Side-chain recognition between a minibinder and a bacterial DUF4145 domain

The starting design was a 91-residue helical minibinder set against a DUF4145 domain-containing protein from bacteria.

Target sequence: MTIHSYSKLEIATQQLDTALMLYFEDKNYFSVITLAGAAEEILAVYLKLHKQPNAFEEMLDSSLLIGELLYNSKGSRDSMYKTINRVKNGSKHMKGRDDINIQCNLKEEAQNILDRAVSNFYTLMTFENLNETSLMKKFNSQLVSK

Starting binder sequence: GKSILEEAKEKLEELDEENEDEDEATKEEKKHEYLLFLFGGNISKARKELKKAADLQRKKLRKIFKDVDLDSMSDDDVVRFGIKNREAIRQ

The binder lay across a mostly helical face of the target. Its first and fourth helices flanked the stretch from target Leu65 to Tyr71, while its second covered target Met80, Thr83 and Ile84. Its third helix began near target Glu58, Met59 and Asp115 and ran toward Leu69. Every structure and outcome described here was a computational prediction, and none was measured in a laboratory. Each mutant was built from the running best, initially the starting design, and compared with it.

Mutant 1. With p.Asn42His, the predicted hold on the target loosened. In the loop before binder helix 3, asparagine had hydrogen-bonded to target Asn112. Histidine kept that bond and added packing. Binder Ile43 gained a backbone bond to target Asp115, while binder Gly41 lost one to target Arg116. The ring may have fitted the loop less comfortably, but this exchange of contacts did not clearly explain the decline.

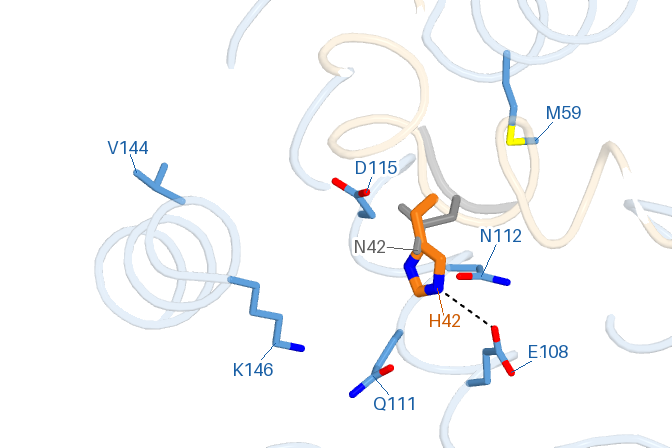
The p.Asn42His site near target Asn112 and Asp115, with the old side chain gray, the new one orange and target residues blue. Throughout, dashed lines are the polar contacts of just the one model drawn; the text follows the consensus of the predictions, so the two can differ.

Mutant 2. For p.Ile83Arg, the model expected binding to fall sharply. Isoleucine in binder helix 4 had rested against target Glu68 and Leu69, and the mutant could not be placed reliably on the target. Although arginine might have paired with the glutamate, the result suggested that this site needed compact hydrocarbon beside the leucine more than a long, charged side chain.

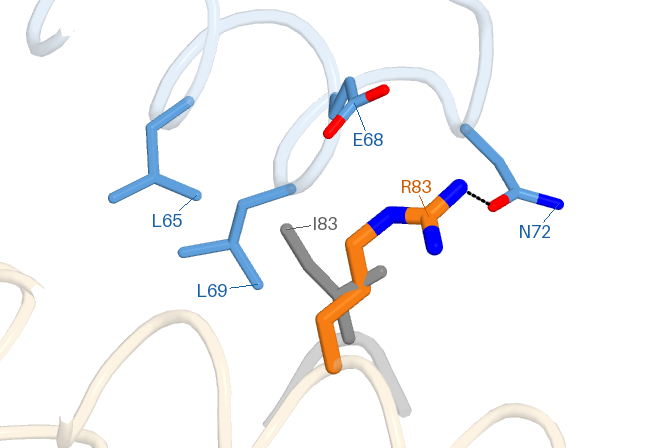
The p.Ile83Arg site with target Leu65, Glu68, Leu69 and Asn72.

Mutant 3. Against the running best, p.Lys48Trp was predicted to be about equivalent. Lysine in binder helix 3 had hydrogen-bonded to the backbone of Lys146, the target's last residue. Tryptophan found no lasting partner, and binder His32 also lost its bond to the target Ser76 backbone. Chain ends are often mobile, which may explain why the lysine's bond seemed dispensable.

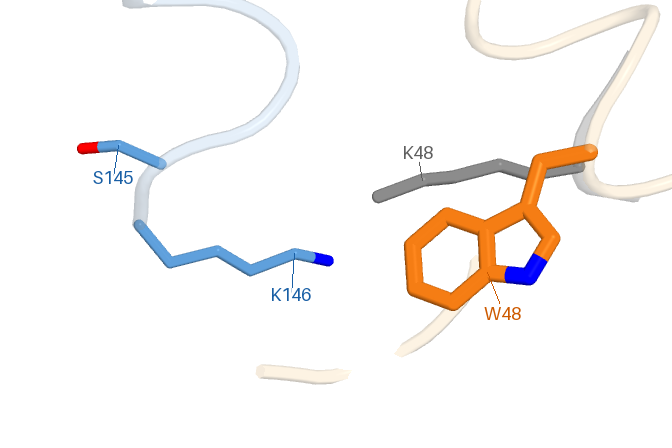
The p.Lys48Trp site with target Ser145 and Lys146.

Mutant 4. With p.Gly40Phe, p.Val79Tyr and p.Arg86Ser, the modelled grip weakened greatly. Binder Gly40, in a loop, had only grazed target Asn112. In helix 4, Val79 had lain against target Leu65 and Leu69, and Arg86 had hydrogen-bonded to target Asn72 and the backbone of Glu68 and Leu69. No dependable arrangement of the complex emerged. Crowding by either new ring, or serine's short reach, could have been responsible.

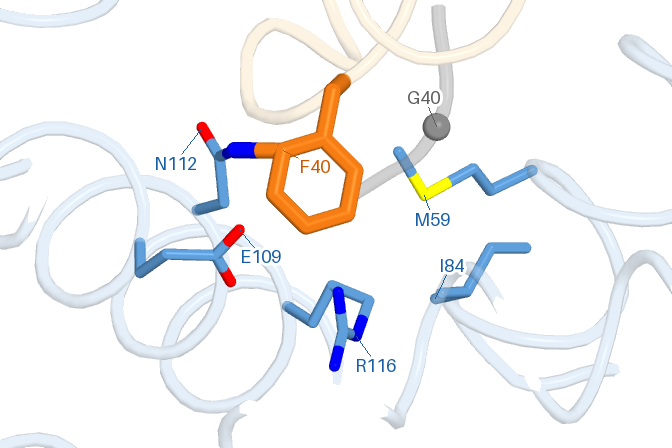
The p.Gly40Phe site with target Met59, Asn112 and Arg116.

Mutant 5. For p.His32Leu, p.Gly41Ala and p.Val79Ile, binding was expected to fall. Leucine in binder helix 2 stayed against target Gly75 and Met80 but could not reproduce histidine's hydrogen bond to the Ser76 backbone. Alanine in the loop lost glycine's backbone bond to target Arg116, whereas isoleucine preserved valine's contacts with target Leu65 and Leu69. The lost polar contacts were a plausible cause, though no mutation was isolated.

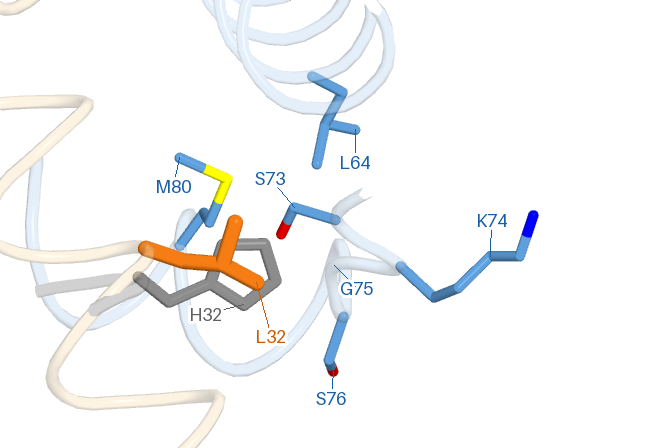
The p.His32Leu site with target Gly75, Ser76 and Met80.

Mutant 6. The combination of p.Ser44Lys, p.Arg80Tyr and p.Ile83Met was predicted to be far worse than the running best. Ser44, at the start of binder helix 3, had hydrogen-bonded to target Asp115 through both backbone and side chain. In helix 4, Arg80 had touched target Leu65, and Ile83 had touched target Glu68 and Leu69. The mutant's position on the target was uncertain. Lysine may have spoiled the close fit around the aspartate despite its complementary charge, but either helix 4 change could also have been the cause.

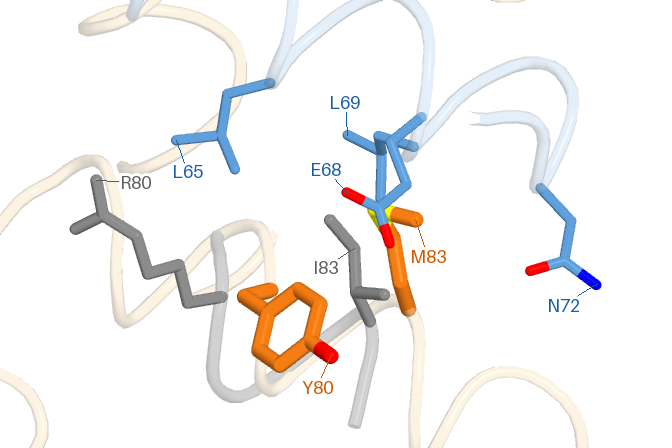
The p.Ile83Met and p.Arg80Tyr sites with target Leu65, Glu68 and Leu69, the mutant superimposed on the earlier design's pose.

Mutant 7. With p.His32Leu, p.Phe39Pro and p.Gln57Leu, the computed hold loosened. Leu32 kept none of histidine's contacts with target Gly75, Ser76 and Met80. Later in binder helix 2, proline touched target Ser63, whereas phenylalanine had covered Ile66. In helix 3, leucine met target Leu69 as glutamine had. Proline removes a backbone hydrogen-bond donor and may have distorted the helix, although the lost histidine was also a candidate explanation.

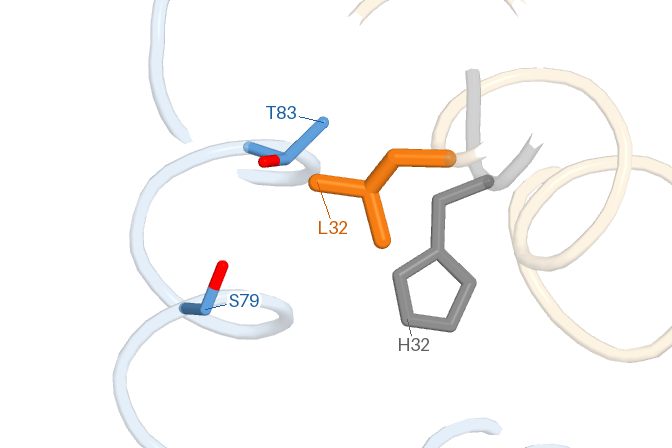
The p.His32Leu site with target Ser79 and Thr83, the old binder superimposed on the new pose.

Mutant 8. For p.Ile43Arg, the model expected binding to decline. Isoleucine, near the start of binder helix 3, had nestled among target Glu58, Met59, Asp115 and Arg116. Arginine touched target Ala55 and Met59, formed a salt bridge with Asp115 and hydrogen-bonded to Ser119. However, binder Asn42 lost its bond to target Asn112, and binder Ser44 lost its bonds to Asp115. The new ion pair apparently did not repay the disruption of its neighbours.

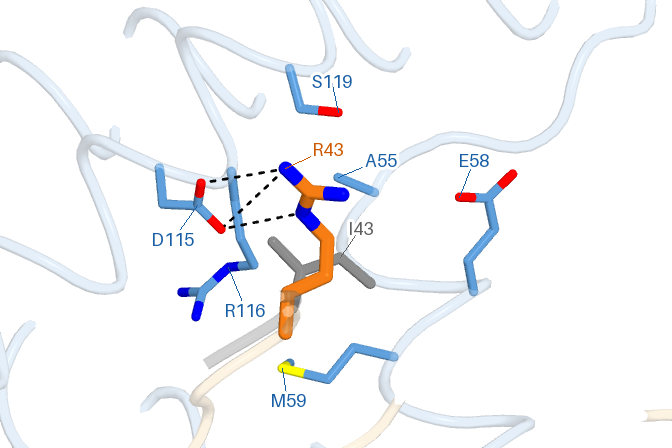
The p.Ile43Arg site with target Glu58, Met59, Asp115, Arg116 and Ser119.

Mutant 9. Together, p.Glu28Asp, p.Leu36Ile and p.Arg80Lys gave a prediction about equal to the running best. In binder helix 2, residue 28 still only skimmed target Ser73, and isoleucine covered target Met80, Thr83 and Ile84 as leucine had. Lysine in helix 4 retained the contact with target Leu65. Each mutation conserved charge or hydrophobic character, which probably accounted for the tolerance.

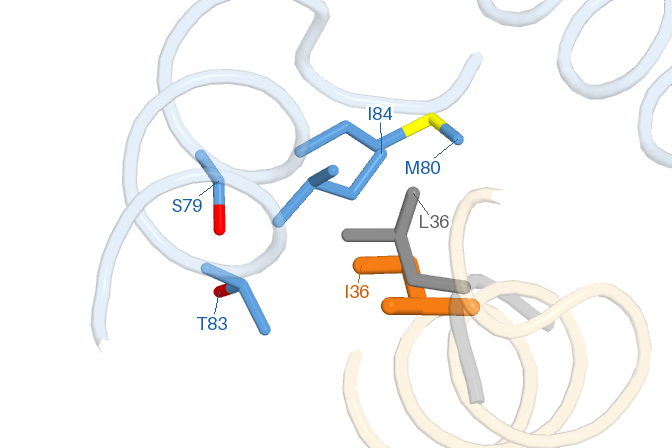
The p.Leu36Ile site with target Met80, Thr83 and Ile84.

Mutant 10. With p.Glu28Lys, p.Gly40Met and p.Gly41Trp, the predicted hold was essentially unchanged. Residue 28 lost its faint contact with the target. In the binder loop, Met40 brushed target Ser63 and Ile66, while Trp41 gave up the backbone bond to target Arg116 and settled against Thr83 and Ile84. Binder Leu5 parted from target Leu70, and binder His32 from target Ser76. New nonpolar contact may have offset these losses, and the loop evidently had room for some bulk.

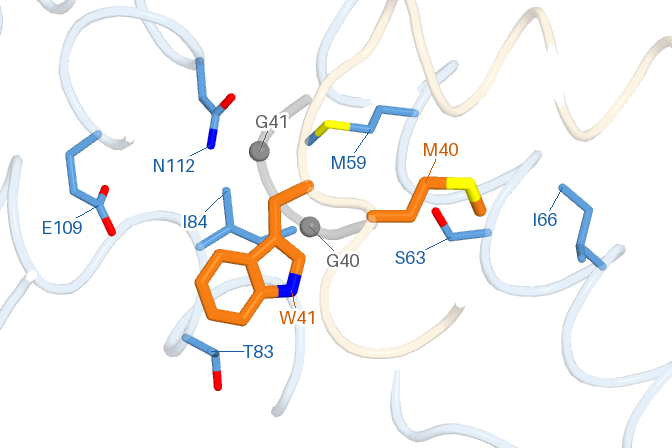
The p.Gly41Trp and p.Gly40Met sites with target Ser63, Ile66, Thr83 and Ile84.

Mutant 11. For p.His32Asn, p.Leu35Ile and p.Gln57Leu, binding was expected to rise. Asparagine exchanged histidine's bond to the target Ser76 backbone for bonds to target Ser79 and Thr83, while staying against Met80. Its small amide, both donor and acceptor, seemed well matched to these hydroxyl-bearing residues. Isoleucine, a turn further along binder helix 2, kept leucine's contact with target Gly67 and added Ser63 and Met80. Leu57 offered target Leu69 a nonpolar partner.

Binder Glu28 now bonded to the target Ser76 backbone, although binder Gly41 and Arg86 lost bonds to target Arg116 and Leu69, respectively. The credit could not be divided among the mutations, and all three were carried forward in the new running best.

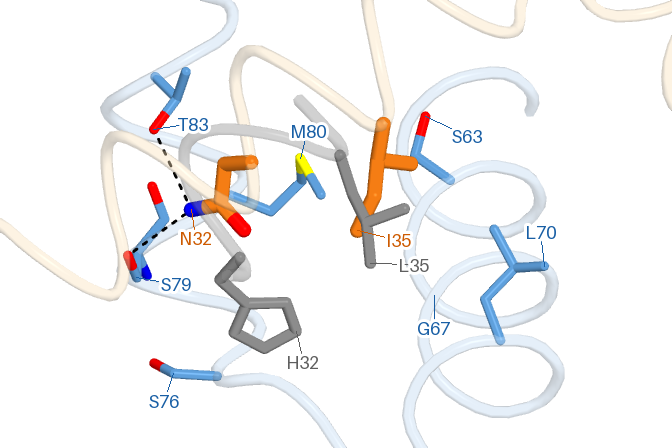
The p.His32Asn and p.Leu35Ile sites with target Ser63, Gly67, Ser79, Met80 and Thr83.

Mutant 12. Against this running best, p.Glu28Met, p.Glu29Leu and p.Arg47Met were together predicted to be far worse. In binder helix 2, Glu28 had bonded to the target Ser76 backbone and Glu29 had formed a salt bridge with target Arg86. Arg47, in helix 3, had paired with target Glu58 and bonded to Ser119. The mutant yielded no trustworthy placement. Nonpolar side chains could supply none of these bonds, but which loss mattered most was unresolved.

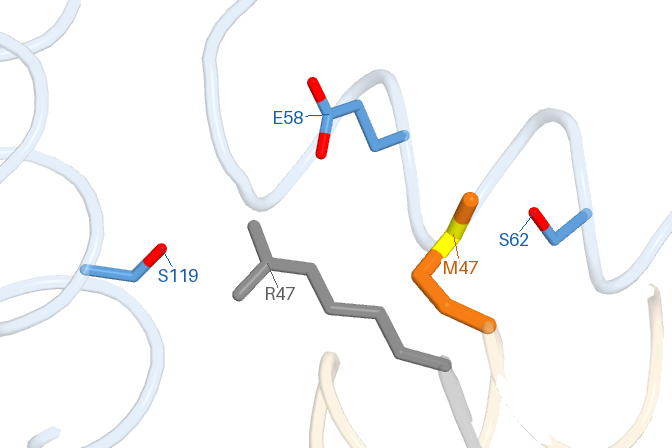
The p.Arg47Met site with target Glu58, Ser62 and Ser119.

Mutant 13. With p.Glu28Leu alone, the modelled hold slackened. Leucine leaned against target Ser79 but lost glutamate's hydrogen bond to the Ser76 backbone. Aspartate and lysine had been tolerated here in mutants 9 and 10, before that bond existed. The glutamate therefore seemed to have gained importance in its new setting, or the site may simply have preferred polar residues throughout.

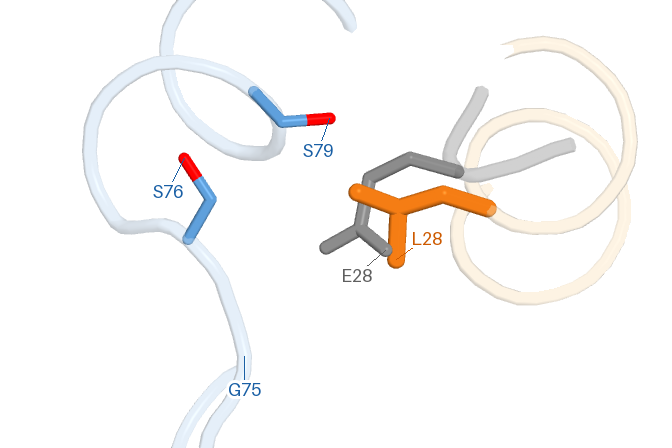
The p.Glu28Leu site with target Gly75, Ser76 and Ser79.

Mutant 14. For p.Leu5Met, p.Leu12Ile and p.Arg80Met, the model expected binding to stay about level. Met5, in binder helix 1, retained contact with target Leu69 and Leu70, and Ile12, in the following loop, with target Leu70 and Tyr71. Residue 80 in helix 4 now scarcely reached target Leu65. This edge of the interface appeared to accept several nonpolar shapes.

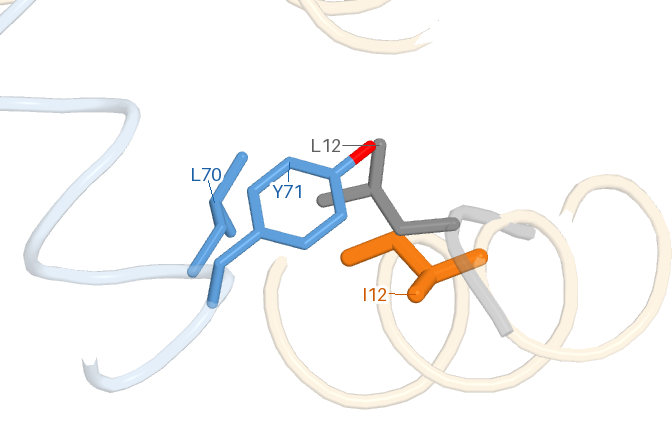
The p.Leu12Ile site with target Leu70 and Tyr71.

Mutant 15. Relative to the running best, p.Ile35Ser was predicted to be worse. Isoleucine had filled the space beside target Ser63, Gly67 and Met80, whereas serine only brushed target Ser63, Gly67 and Tyr71. Binder Asn32 also lost its bond to the target Ser79 backbone. A glycine leaves a hollow on a helix surface, and serine was probably too small and polar to fill it.

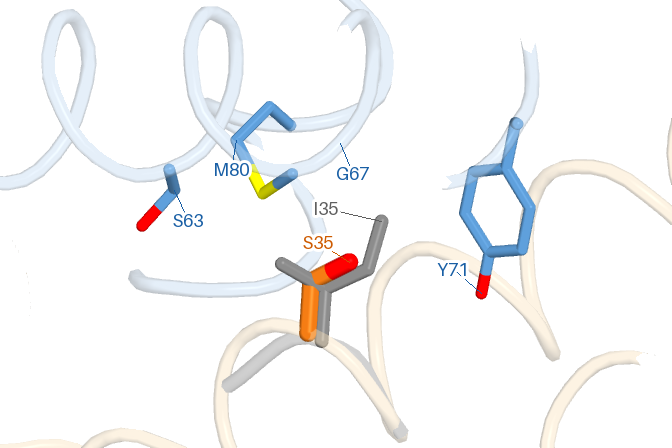
The p.Ile35Ser site with target Ser63, Gly67, Tyr71 and Met80.

Mutant 16. With p.Lys9Glu, the predicted hold stayed much the same. Lysine in binder helix 1 had lain against target Leu70, and glutamate made no persistent contact. Elsewhere, binder Ile35 reached target Tyr71, and binder Arg86 regained its bond to the target Leu69 backbone. Tolerance of the reversal suggested that the positive charge contributed little.

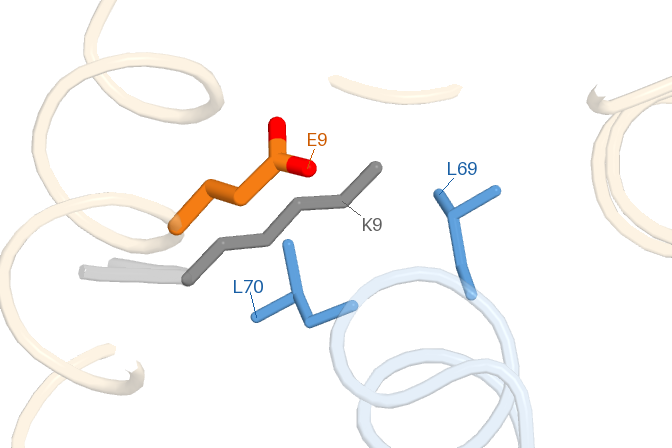
The p.Lys9Glu site with target Leu69 and Leu70.

Mutant 17. For p.Lys9Leu, binding was expected to rise. Leucine engaged both target Leu69 and Leu70, whereas lysine had met only Leu70. The neighbourhood shifted as well: binder Leu12 moved from target Leu70 to Leu69, binder Glu14 bonded to target Asn72, and binder Leu5 and Ala8 lost contacts with the leucine pair. Since the two charges had fared alike, the gain probably came from giving a nonpolar patch a nonpolar partner. This mutation was kept.

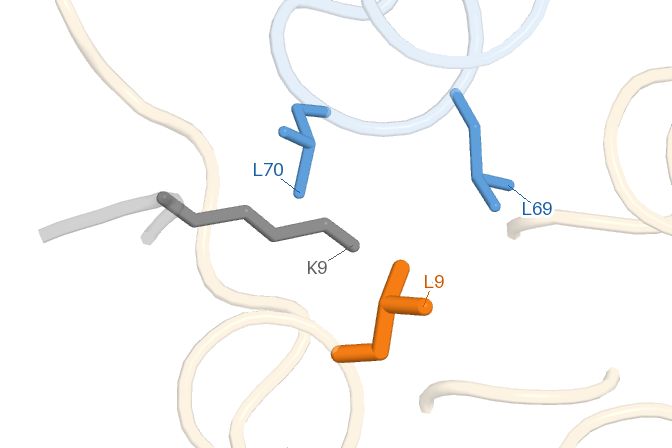
The p.Lys9Leu site with target Leu69 and Leu70, the old binder superimposed on the new pose.

The overall best design was mutant 17, carrying p.Lys9Leu, p.His32Asn, p.Leu35Ile and p.Gln57Leu. It was predicted to be far better than the starting design, with a confidently modelled interface.

Final binder sequence: GKSILEEALEKLEELDEENEDEDEATKEEKKNEYILFLFGGNISKARKELKKAADLLRKKLRKIFKDVDLDSMSDDDVVRFGIKNREAIRQ

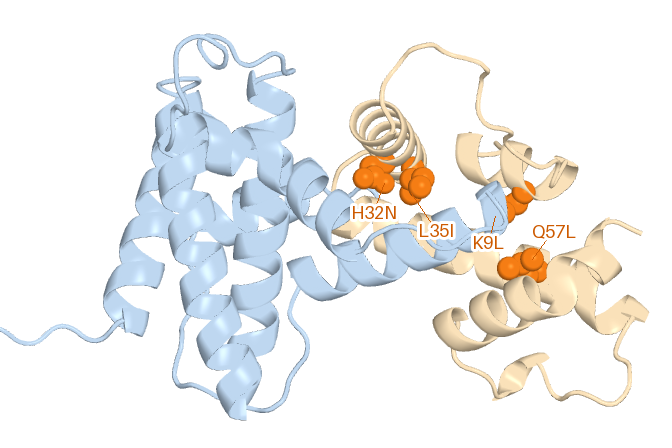
The whole final complex, with the target pale blue, the binder pale orange and side chains that differ from the start shown as orange spheres.

For this target, the predictions favored nonpolar cover of the helix running from Glu58 to Tyr71. Single mutations supported leucine at binder position 9 against target Leu69 and Leu70, and isoleucine at binder positions 35, 43 and 83, facing target Gly67, Met59 and Leu69, respectively. Binder Leu36, Phe39, Leu57 and Val79 extended the nonpolar surface, though none was tested alone.

Around that surface, the predictions favored well-placed polar groups: binder Glu28 at the target Ser76 backbone and binder Asn42 beside target Asn112. Less directly, they supported binder Asn32 at target Ser79 and Thr83, binder Ser44 at target Asp115, and binder Arg47 at target Glu58. They disfavored arginine at binder positions 43 and 83, even with an acidic partner nearby, as well as serine at 35, histidine at 42 and leucine at 28. Leucine at 32, proline at 39 and the combined removal of charges at 28, 29 and 47 also warranted caution, on the evidence of grouped mutations only.